The target is the bacterial nucleoid-associated protein HKN46_06690.

Target sequence: MGMRPQDMQRLMQQAQQMQAQLQSAQAELATQEFTGSAGGGVVTATVLGSGKVVSVSIDPSVIDPEDPEMLGDLVTAAVNAAIDNASSAAESQMGGLTDGLDLGGLLG

Starting binder: SDEDEEIEFTEEDYRIIRERQEANAKIIEDYRRKHGGSIGAFYVIIELIQLAIKNTLSTIIILAKKN

Co-folded model of the target and the binder:
């Protein structure tokens, strides 16, 4: 089977479009905020899809100098919950990317 | 003018392209199976797909220029 010059140009354009879609998906996730909570909401963490922790909000009621390990555990749980939510969004976005990109058509 | 002339790929050329595609797909699938479900894995998988597109397209261009 032969390939015409215009077929080669169309493949290049399709590859550029797929690359742009992948870059857009990365950028959208990287700037999206995700929250997680622990202790029924007394500690809340916000992270970006890039993995950066943006903030941690702590209710003063759980700040106890006699038990710093409990606060550390609550913060860890809240941050991990936020990261889990970000991971779930990343997996959902990956499913949409692979369904919409038809990698077999361009690559095959 | 030769502007409308088709580029003829040999059976070996198509085999090389197919083998590249299969190798790329296996690398991506193996990574997703082993590491998927994290933010870090998402970014790595996107980079692997971008590399797969680039190296497959590069292979096609090289074969087209050779022929």
């Amino acid at each position: 089977m032969g390939m015409r010059p215009q077929d080669m140009q169309r493949l290049m354009q399709q590859a550029q479009q797929m690359q742009a879609q992948l870059q857009s998906a990365q950028a959208e996730l990287a700037t999206q905020e995700f929250t997680g909570s622990a202790g029924g909401g007394v500690v809340t963490a916000t992270v970006l899809g890039s993995g950066k922790v943006v903030s941690v909000s702590i209710d003063p009621s759980v700040i106890d100098p006699e038990d710093p390990e409990m606060l550390g555990d609550l913060v860890t749980a809240a941050v991990n919950a936020a990261i889990d939510n970000a991971s779930s969004a990343a997996e959902s976005q990956m499913g949409g990317l692979t369904d919409g990109l038809d990698l077999g058509g361009l690559l095959g | 003018s030769d502007e409308d002339e088709e580029i003829e790929f040999t059976e070996e050329d198509y085999r090389i392209i197919r083998e590249r595609q299969e190798a790329n797909a296996k690398i991506i699938e193996d990574y997703r199976r082993k590491h998927g479900g994290s933010i870090g894995a998402f970014y790595v998988i996107i980079e692997l797909i971008q590399l797969a597109i680039k190296n497959t397209l590069s292979t096609i261009i090289i074969l087209a220029k050779k022929n």

Every structure and every change in binding described here is computed, not measured.

Problem: Would Glu3→Ser, in the binder's opening loop, strengthen its predicted grip on the target?

Solution: No, modelled binding stays roughly where it was. Neither side chain makes lasting contact with the target, and the starting design remains the running best.

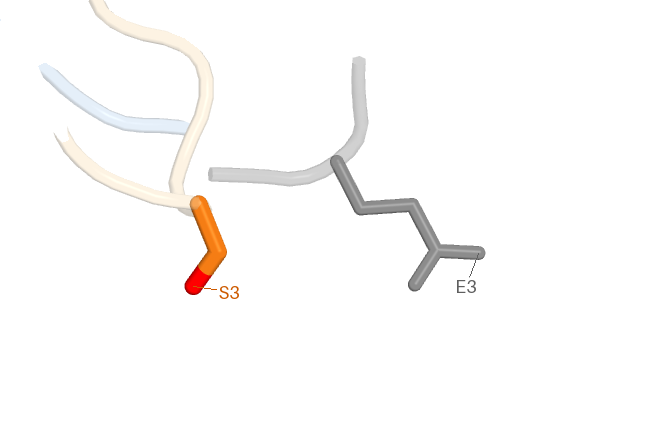
Glu3→Ser, with the old binder laid onto the new pose and the old side chain gray, the new one orange and no target residue (blue in these close-ups) near enough to draw. Each close-up shows one of several predicted models, with close polar atoms joined by dashes; the description keeps to bonds found in a majority of the models.

Problem: Might the Ser38→Tyr variant be expected to bind more poorly?

Solution: Yes, much poorer binding is expected. Ser38, in the loop before the binder's second helix, only grazes target Ser87. With tyrosine, no reliable complex emerges, perhaps because the ring has too little room. Serine stays.

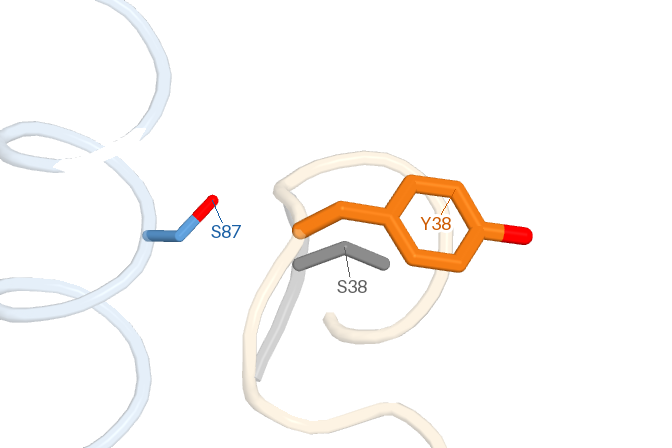
Ser38→Tyr beside target Ser87.

Problem: Does Ile46→Glu, in the second helix, push predicted affinity up or down?

Solution: Far down. Ile46 rests against target Leu22, Gln26 and Met94, while the variant finds no dependable placement. Burying a charge beside leucine and methionine is probably too costly. The replacement is dropped.

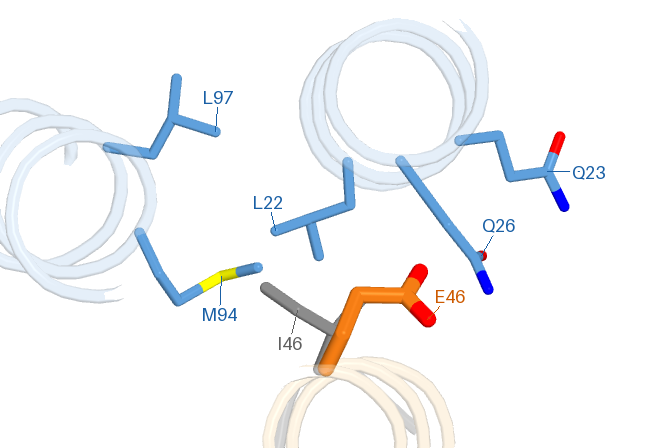
Ile46→Glu among target Leu22, Gln23, Gln26, Met94 and Leu97.

Problem: Would you expect Glu6→Asp/Phe42→Leu/Ile49→Thr/Ala52→Arg to help the binder engage the target?

Solution: No, it should greatly hinder engagement. In the running best, loop residue Glu6 meets target Gly2 and Arg4. On the second helix, Phe42 nestles among target Leu29, Ala90, Gln93, Met94 and Leu97, Ile49 meets Leu22, and Ala52 brushes Leu107. The variant has no trustworthy pose and is discarded. Lost hydrophobic bulk is a plausible cause, but no single replacement can be blamed.

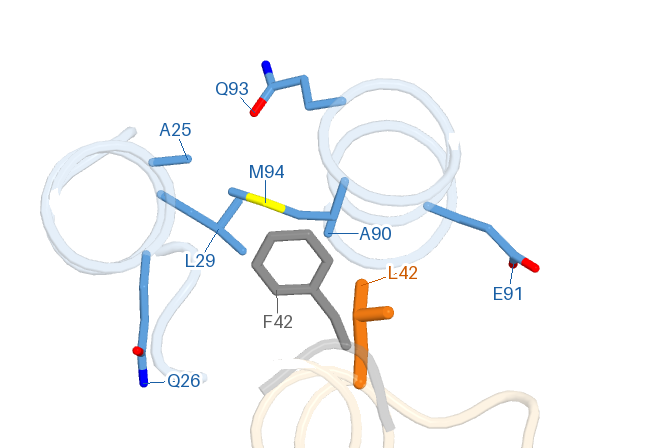
Phe42→Leu with target Ala25, Gln26, Leu29, Ala90, Glu91, Gln93 and Met94.

Problem: How does Tyr43→Val change predicted binding?

Solution: It erodes binding. Tyr43, on the second helix, lies against target Gln26, Leu29, Gly49 and Ser50 and hydrogen-bonds to the backbone of Ala30 and Gly49. Valine has neither the reach nor the hydroxyl, which may explain why its placement is uncertain. Tyrosine is retained.

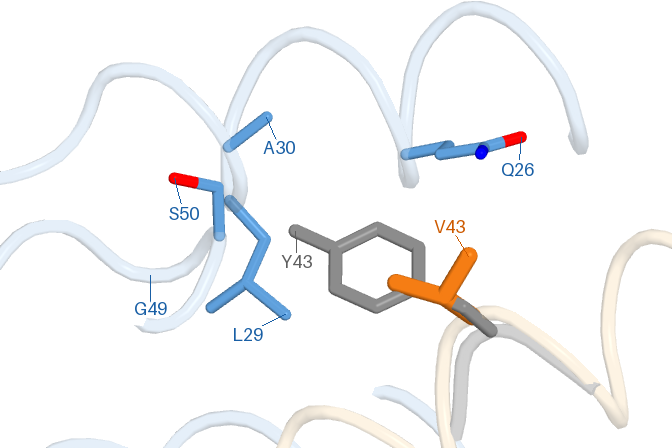
Tyr43→Val near target Gln26, Leu29, Ala30, Gly49 and Ser50.

Problem: Does Gln50→Met weaken or strengthen modelled binding?

Solution: It strengthens it. Gln50, midway along the second helix, leans only on target Gln19. Methionine also reaches Leu22 and Gln23 and makes a backbone hydrogen bond with Gln19. Its flexible, nonpolar chain seems to suit this stretch of target helix. Nearby contacts shift, with binder Ile46 trading target Met94 for Leu97. This variant becomes the running best.

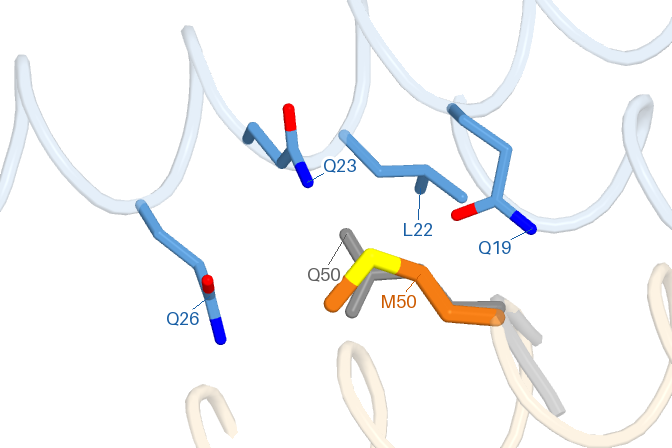
Gln50→Met with target Gln19, Leu22, Gln23 and Gln26.

Problem: Would Gly40→Leu tighten the predicted grip?

Solution: Yes, it does in the model. Neither residue holds a contact with the target, so the effect looks indirect: leucine favors a helix more than glycine does and may steady the start of the second one. Elsewhere, binder Phe42 gains target Gln93 and Ile46 regains Met94, while some other contacts lapse. Leu40 joins the running best.

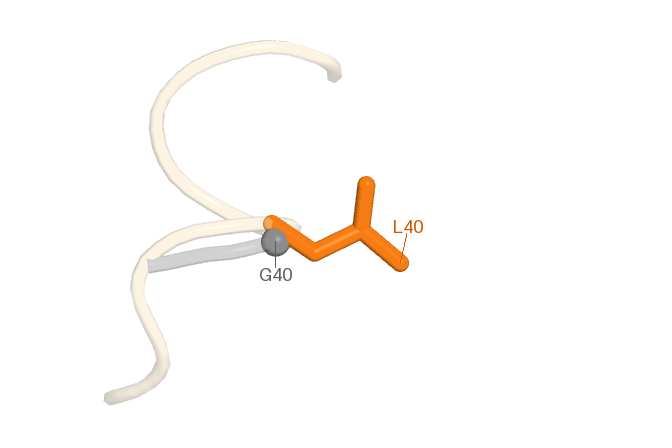
Gly40→Leu, with no target residue close enough to draw.

Problem: Might Tyr14→Trp, in the first helix, be expected to loosen binding?

Solution: No, binding should be similar. Tyrosine sits against target Met1 and hydrogen-bonds to its backbone. Tryptophan keeps the packing without the bond, suggesting that the bond adds little. Tyr14 stays.

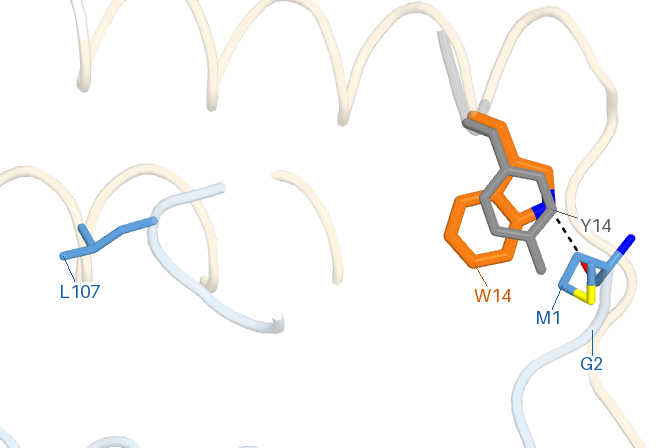
Tyr14→Trp near target Met1, Gly2 and Leu107.

Problem: Which way does Gln21→Leu/Ser38→Thr/Met50→Ala/Leu57→Phe move predicted affinity?

Solution: Steeply down, with no credible complex. Binder Gln21 and Ser38 touch the target only lightly, but Met50 covers target Gln19, Leu22 and Gln23, and Leu57 meets Leu11 and Met12. Alanine could leave a gap and phenylalanine could crowd its site, though the effects cannot be separated. None is kept.

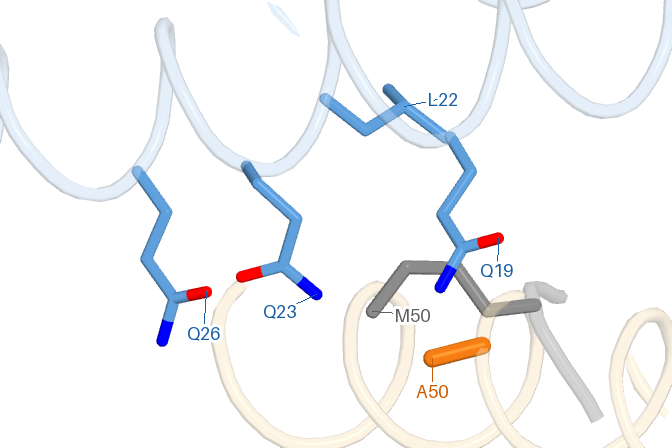
Met50→Ala with target Gln19, Leu22, Gln23 and Gln26.

Problem: Would you expect Phe9→Met/Gln21→Lys/Ile46→Thr/Ile61→Leu to aid engagement?

Solution: Yes, it should help. In the opening loop, Met9 keeps phenylalanine's contact with target Met3 and adds a backbone-to-backbone hydrogen bond with Met1. On the first helix, Gln21 merely skims the target's tail, whereas Lys21 lies along Leu106 and Leu107, presumably using its long hydrocarbon stem. Thr46 gives up target Met94 but still meets Leu22 and Gln26, now hydrogen-bonding to the latter; unlike glutamate, it is small and uncharged. Leu61 firms up a faint contact with target Met8. Although binder Tyr43 loses a backbone hydrogen bond with Gln26, the set gains as a whole and becomes the running best.

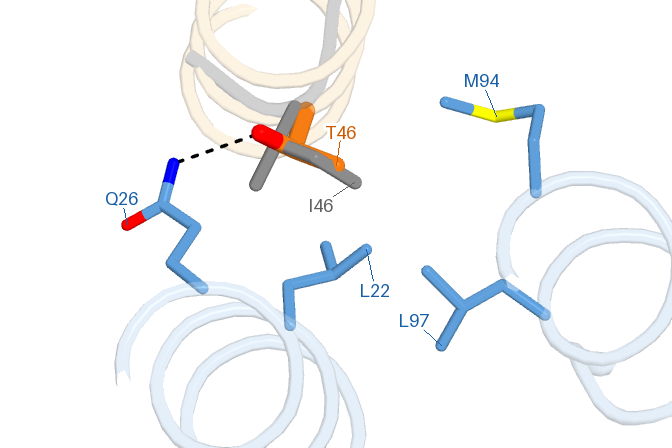
Ile46→Thr with target Leu22, Gln26, Met94 and Leu97.

Problem: What does Ile39→Leu/Phe42→Tyr/Thr46→Gln/Ile53→Leu do to modelled binding?

Solution: It erodes binding severely. All of these binder positions press on the target: Ile39 on Ala86, Phe42 on the pocket around Leu29 and Met94, Thr46 on Leu22 and Gln26, and Ile53 on Ala15, Met18 and Leu107. The variant cannot be placed with confidence and is set aside. Modest changes of shape may add up on a closely fitted face.

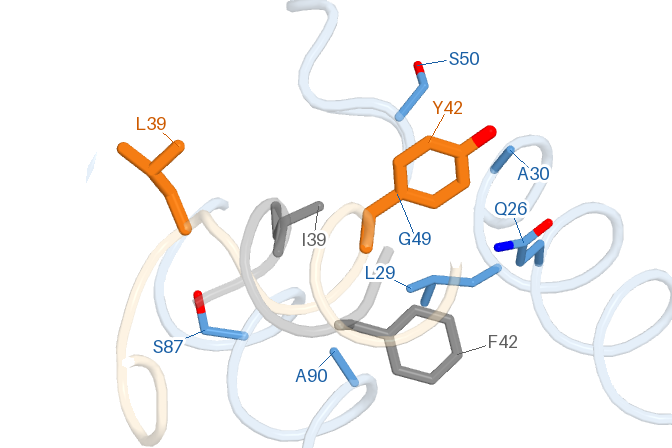
Phe42→Tyr and Ile39→Leu, laid onto the earlier design's pose, with target Gln26, Leu29, Ala30, Gly49, Ser50, Ser87 and Ala90.

Problem: Does Glu3→Asp weaken or strengthen predicted binding?

Solution: Neither; it holds steady. Both acidic side chains just brush target Pro5, and the running best is unchanged.

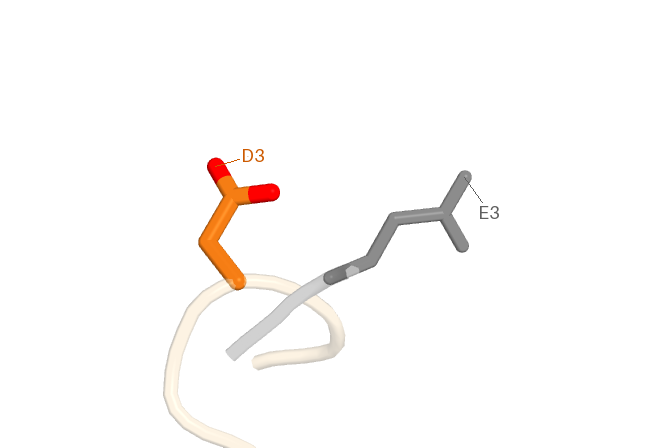
Glu3→Asp, with no target residue near enough to show.

Problem: Would Ile60→Tyr, late in the second helix, give a stronger modelled grip?

Solution: No, it stays about level. Both residues meet target Met3, Met8 and Leu11, and binder Leu57 picks up Leu11 in the variant. The site apparently accepts a ring without rewarding it, so Ile60 remains.

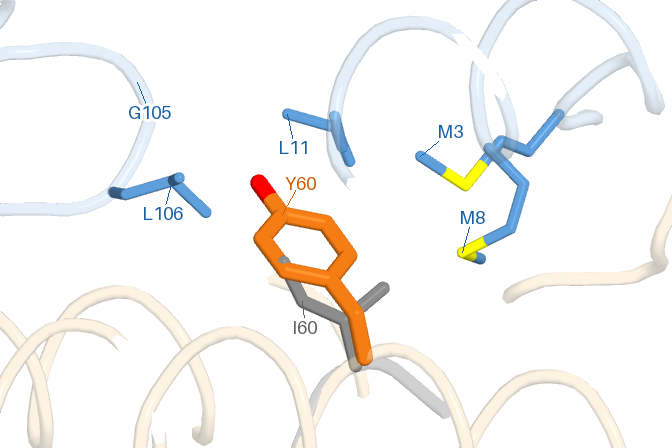
Ile60→Tyr among target Met3, Met8, Leu11, Gly105 and Leu106.

Problem: Might the Leu57→Pro variant be expected to bind less well?

Solution: Yes, far weaker binding is expected. Leu57 sits against target Met12 and Leu106, whereas the variant has no settled pose. Proline shortens the side chain and lacks the backbone hydrogen a helix needs, so it probably disturbs both packing and fold. Leucine stays.

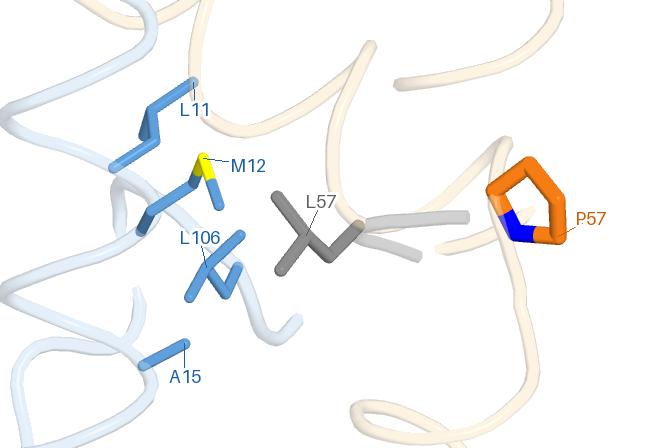
Leu57→Pro, laid onto the earlier design's pose, with target Leu11, Met12, Ala15 and Leu106.

Problem: In your opinion, does Phe42→Asn raise or lower predicted affinity?

Solution: It lowers it greatly, leaving no reliable complex. The ring lies among target Ala25, Gln26, Leu29, Ala90, Gln93, Met94 and Leu97. Small, polar asparagine presumably cannot fill this largely hydrophobic pocket, and it is rejected.

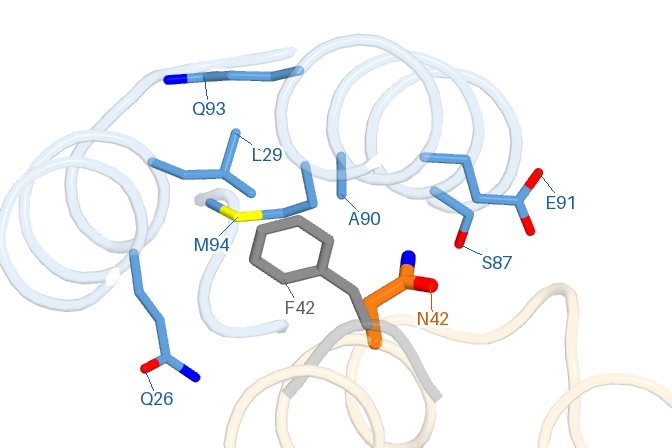
Phe42→Asn with target Gln26, Leu29, Ser87, Ala90, Glu91, Gln93 and Met94.

Problem: Would you expect Glu8→Ala to help the binder engage?

Solution: No, predicted engagement seems unaffected. Glu8, in the opening loop, only skims target Met1, and alanine lets that contact go at no evident cost. The running best stands.

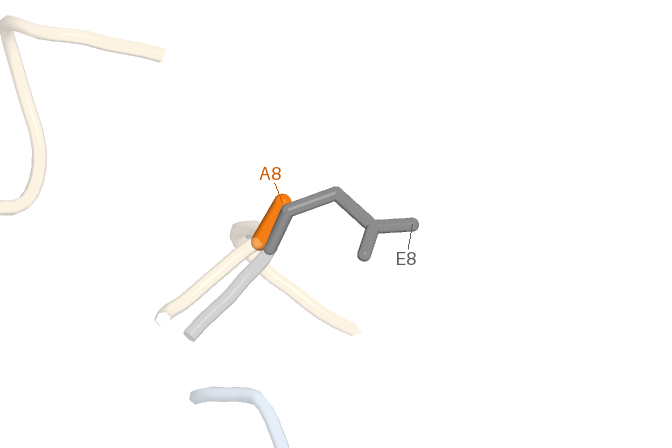
Glu8→Ala, with no target residue within drawing range.

Problem: Briefly, how does Glu22→Gln/Ile39→Val/Ala52→Ile/Leu57→Ile alter predicted binding?

Solution: It erodes binding sharply, although the variant still has a defined pose. Binder Gln22 newly grazes target Leu107, Val39 keeps Ala86, and Ile52 presses on Leu107, which alanine only brushes. Ile57 keeps target Met12 and swaps Leu106 for Leu11 and Ala15. Binder Ile53 and Thr56 lose Leu107 and Leu106 respectively, hinting at a shifted target tail. Yet there are gains too, including a salt bridge from binder Arg32 to target Glu91, so the contacts do not fully explain the drop. The set is discarded.

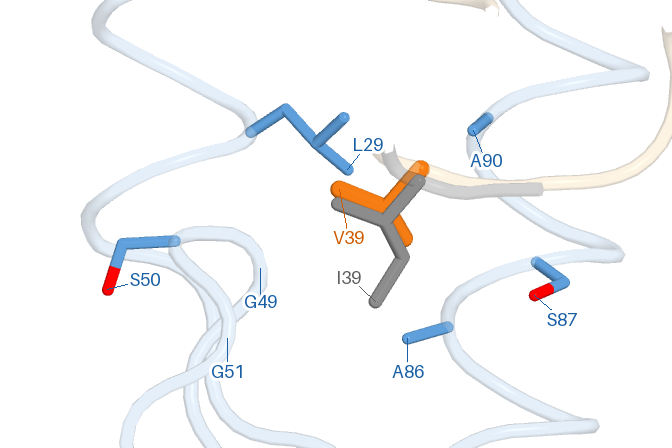
Ile39→Val with target Leu29, Gly49, Ser50, Gly51, Ala86, Ser87 and Ala90.

Problem: Is Glu5→Asp predicted to weaken or strengthen binding?

Solution: Neither. Glutamate at this loop position lightly touches target Met3, Arg4 and Pro5, and the shorter aspartate loses only Arg4. Glu5 is retained.

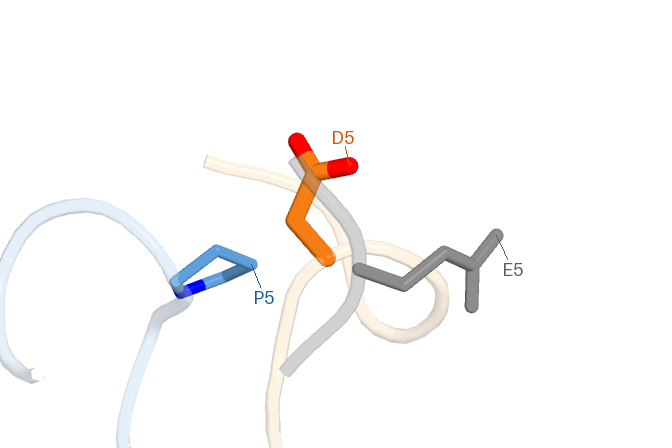
Glu5→Asp beside target Pro5.

Problem: Would Glu5→Asp/Ile39→Asn/Phe42→Ile/Ile45→Val strengthen the modelled grip?

Solution: No, it weakens it drastically, and no dependable pose remains. Glu5→Asp is neutral alone, which points to the second helix. There Ile39 meets target Ala86, Phe42 fills its pocket and Ile45 meets Met94. Smaller or more polar side chains likely undo that packing, in unknown shares. The running best is kept.

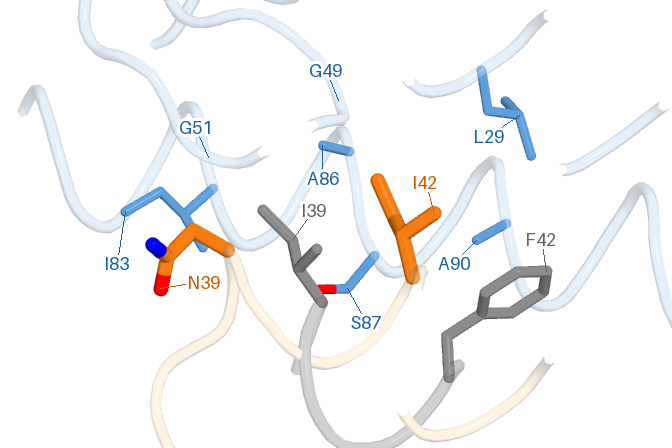
Phe42→Ile and Ile39→Asn with target Leu29, Gly49, Gly51, Ile83, Ala86, Ser87 and Ala90.

The best design overall carries Phe9→Met/Gln21→Lys/Gly40→Leu/Ile46→Thr/Gln50→Met/Ile61→Leu. It is predicted to bind far better than the start, with a confidently modelled interface.

Final binder: SDEDEEIEMTEEDYRIIRERKEANAKIIEDYRRKHGGSILAFYVITELIMLAIKNTLSTILILAKKN

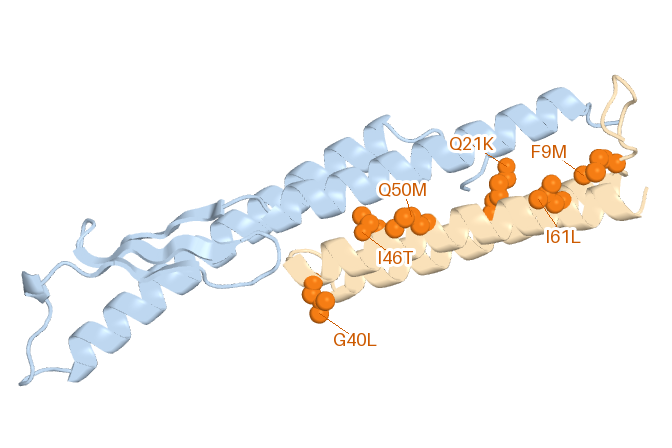
The whole final complex, with the target pale blue, the binder pale orange and side chains that differ from the start as orange spheres.

The predictions favor a binder whose second helix presents a closely fitted, mostly hydrophobic face. At one end, they favor Phe42 in the pocket around target Leu29 and Met94, flanked by binder Ile39 and Ile45, with Tyr43 hydrogen-bonding to the backbone of target Ala30 and Gly49. In the middle, position 46 suits a compact, uncharged isoleucine or threonine, and methionine at 50 spans target Gln19, Leu22 and Gln23. Binder Ile49, Ile53, Leu57, Ile60 and Leu61 continue the nonpolar stripe toward target Met8. Leucine is preferred over glycine at 40, apparently for indirect reasons.

At the edges, binder Ile7 and Met9 pair with the backbone of target Met3 and Met1, while binder Lys21 and Thr56 hold the tail around target Leu106. Met9, Lys21, Thr46 and Leu61 are supported only as a group, and the acidic side chains at binder positions 3, 5 and 8 seem to matter little.

The predictions disfavor a bulky ring at 38, a negative charge at 46, trading the rings at 42 or 43 for small side chains, and proline at 57. Reshaping several packed positions of the second helix at once also fares badly in the model.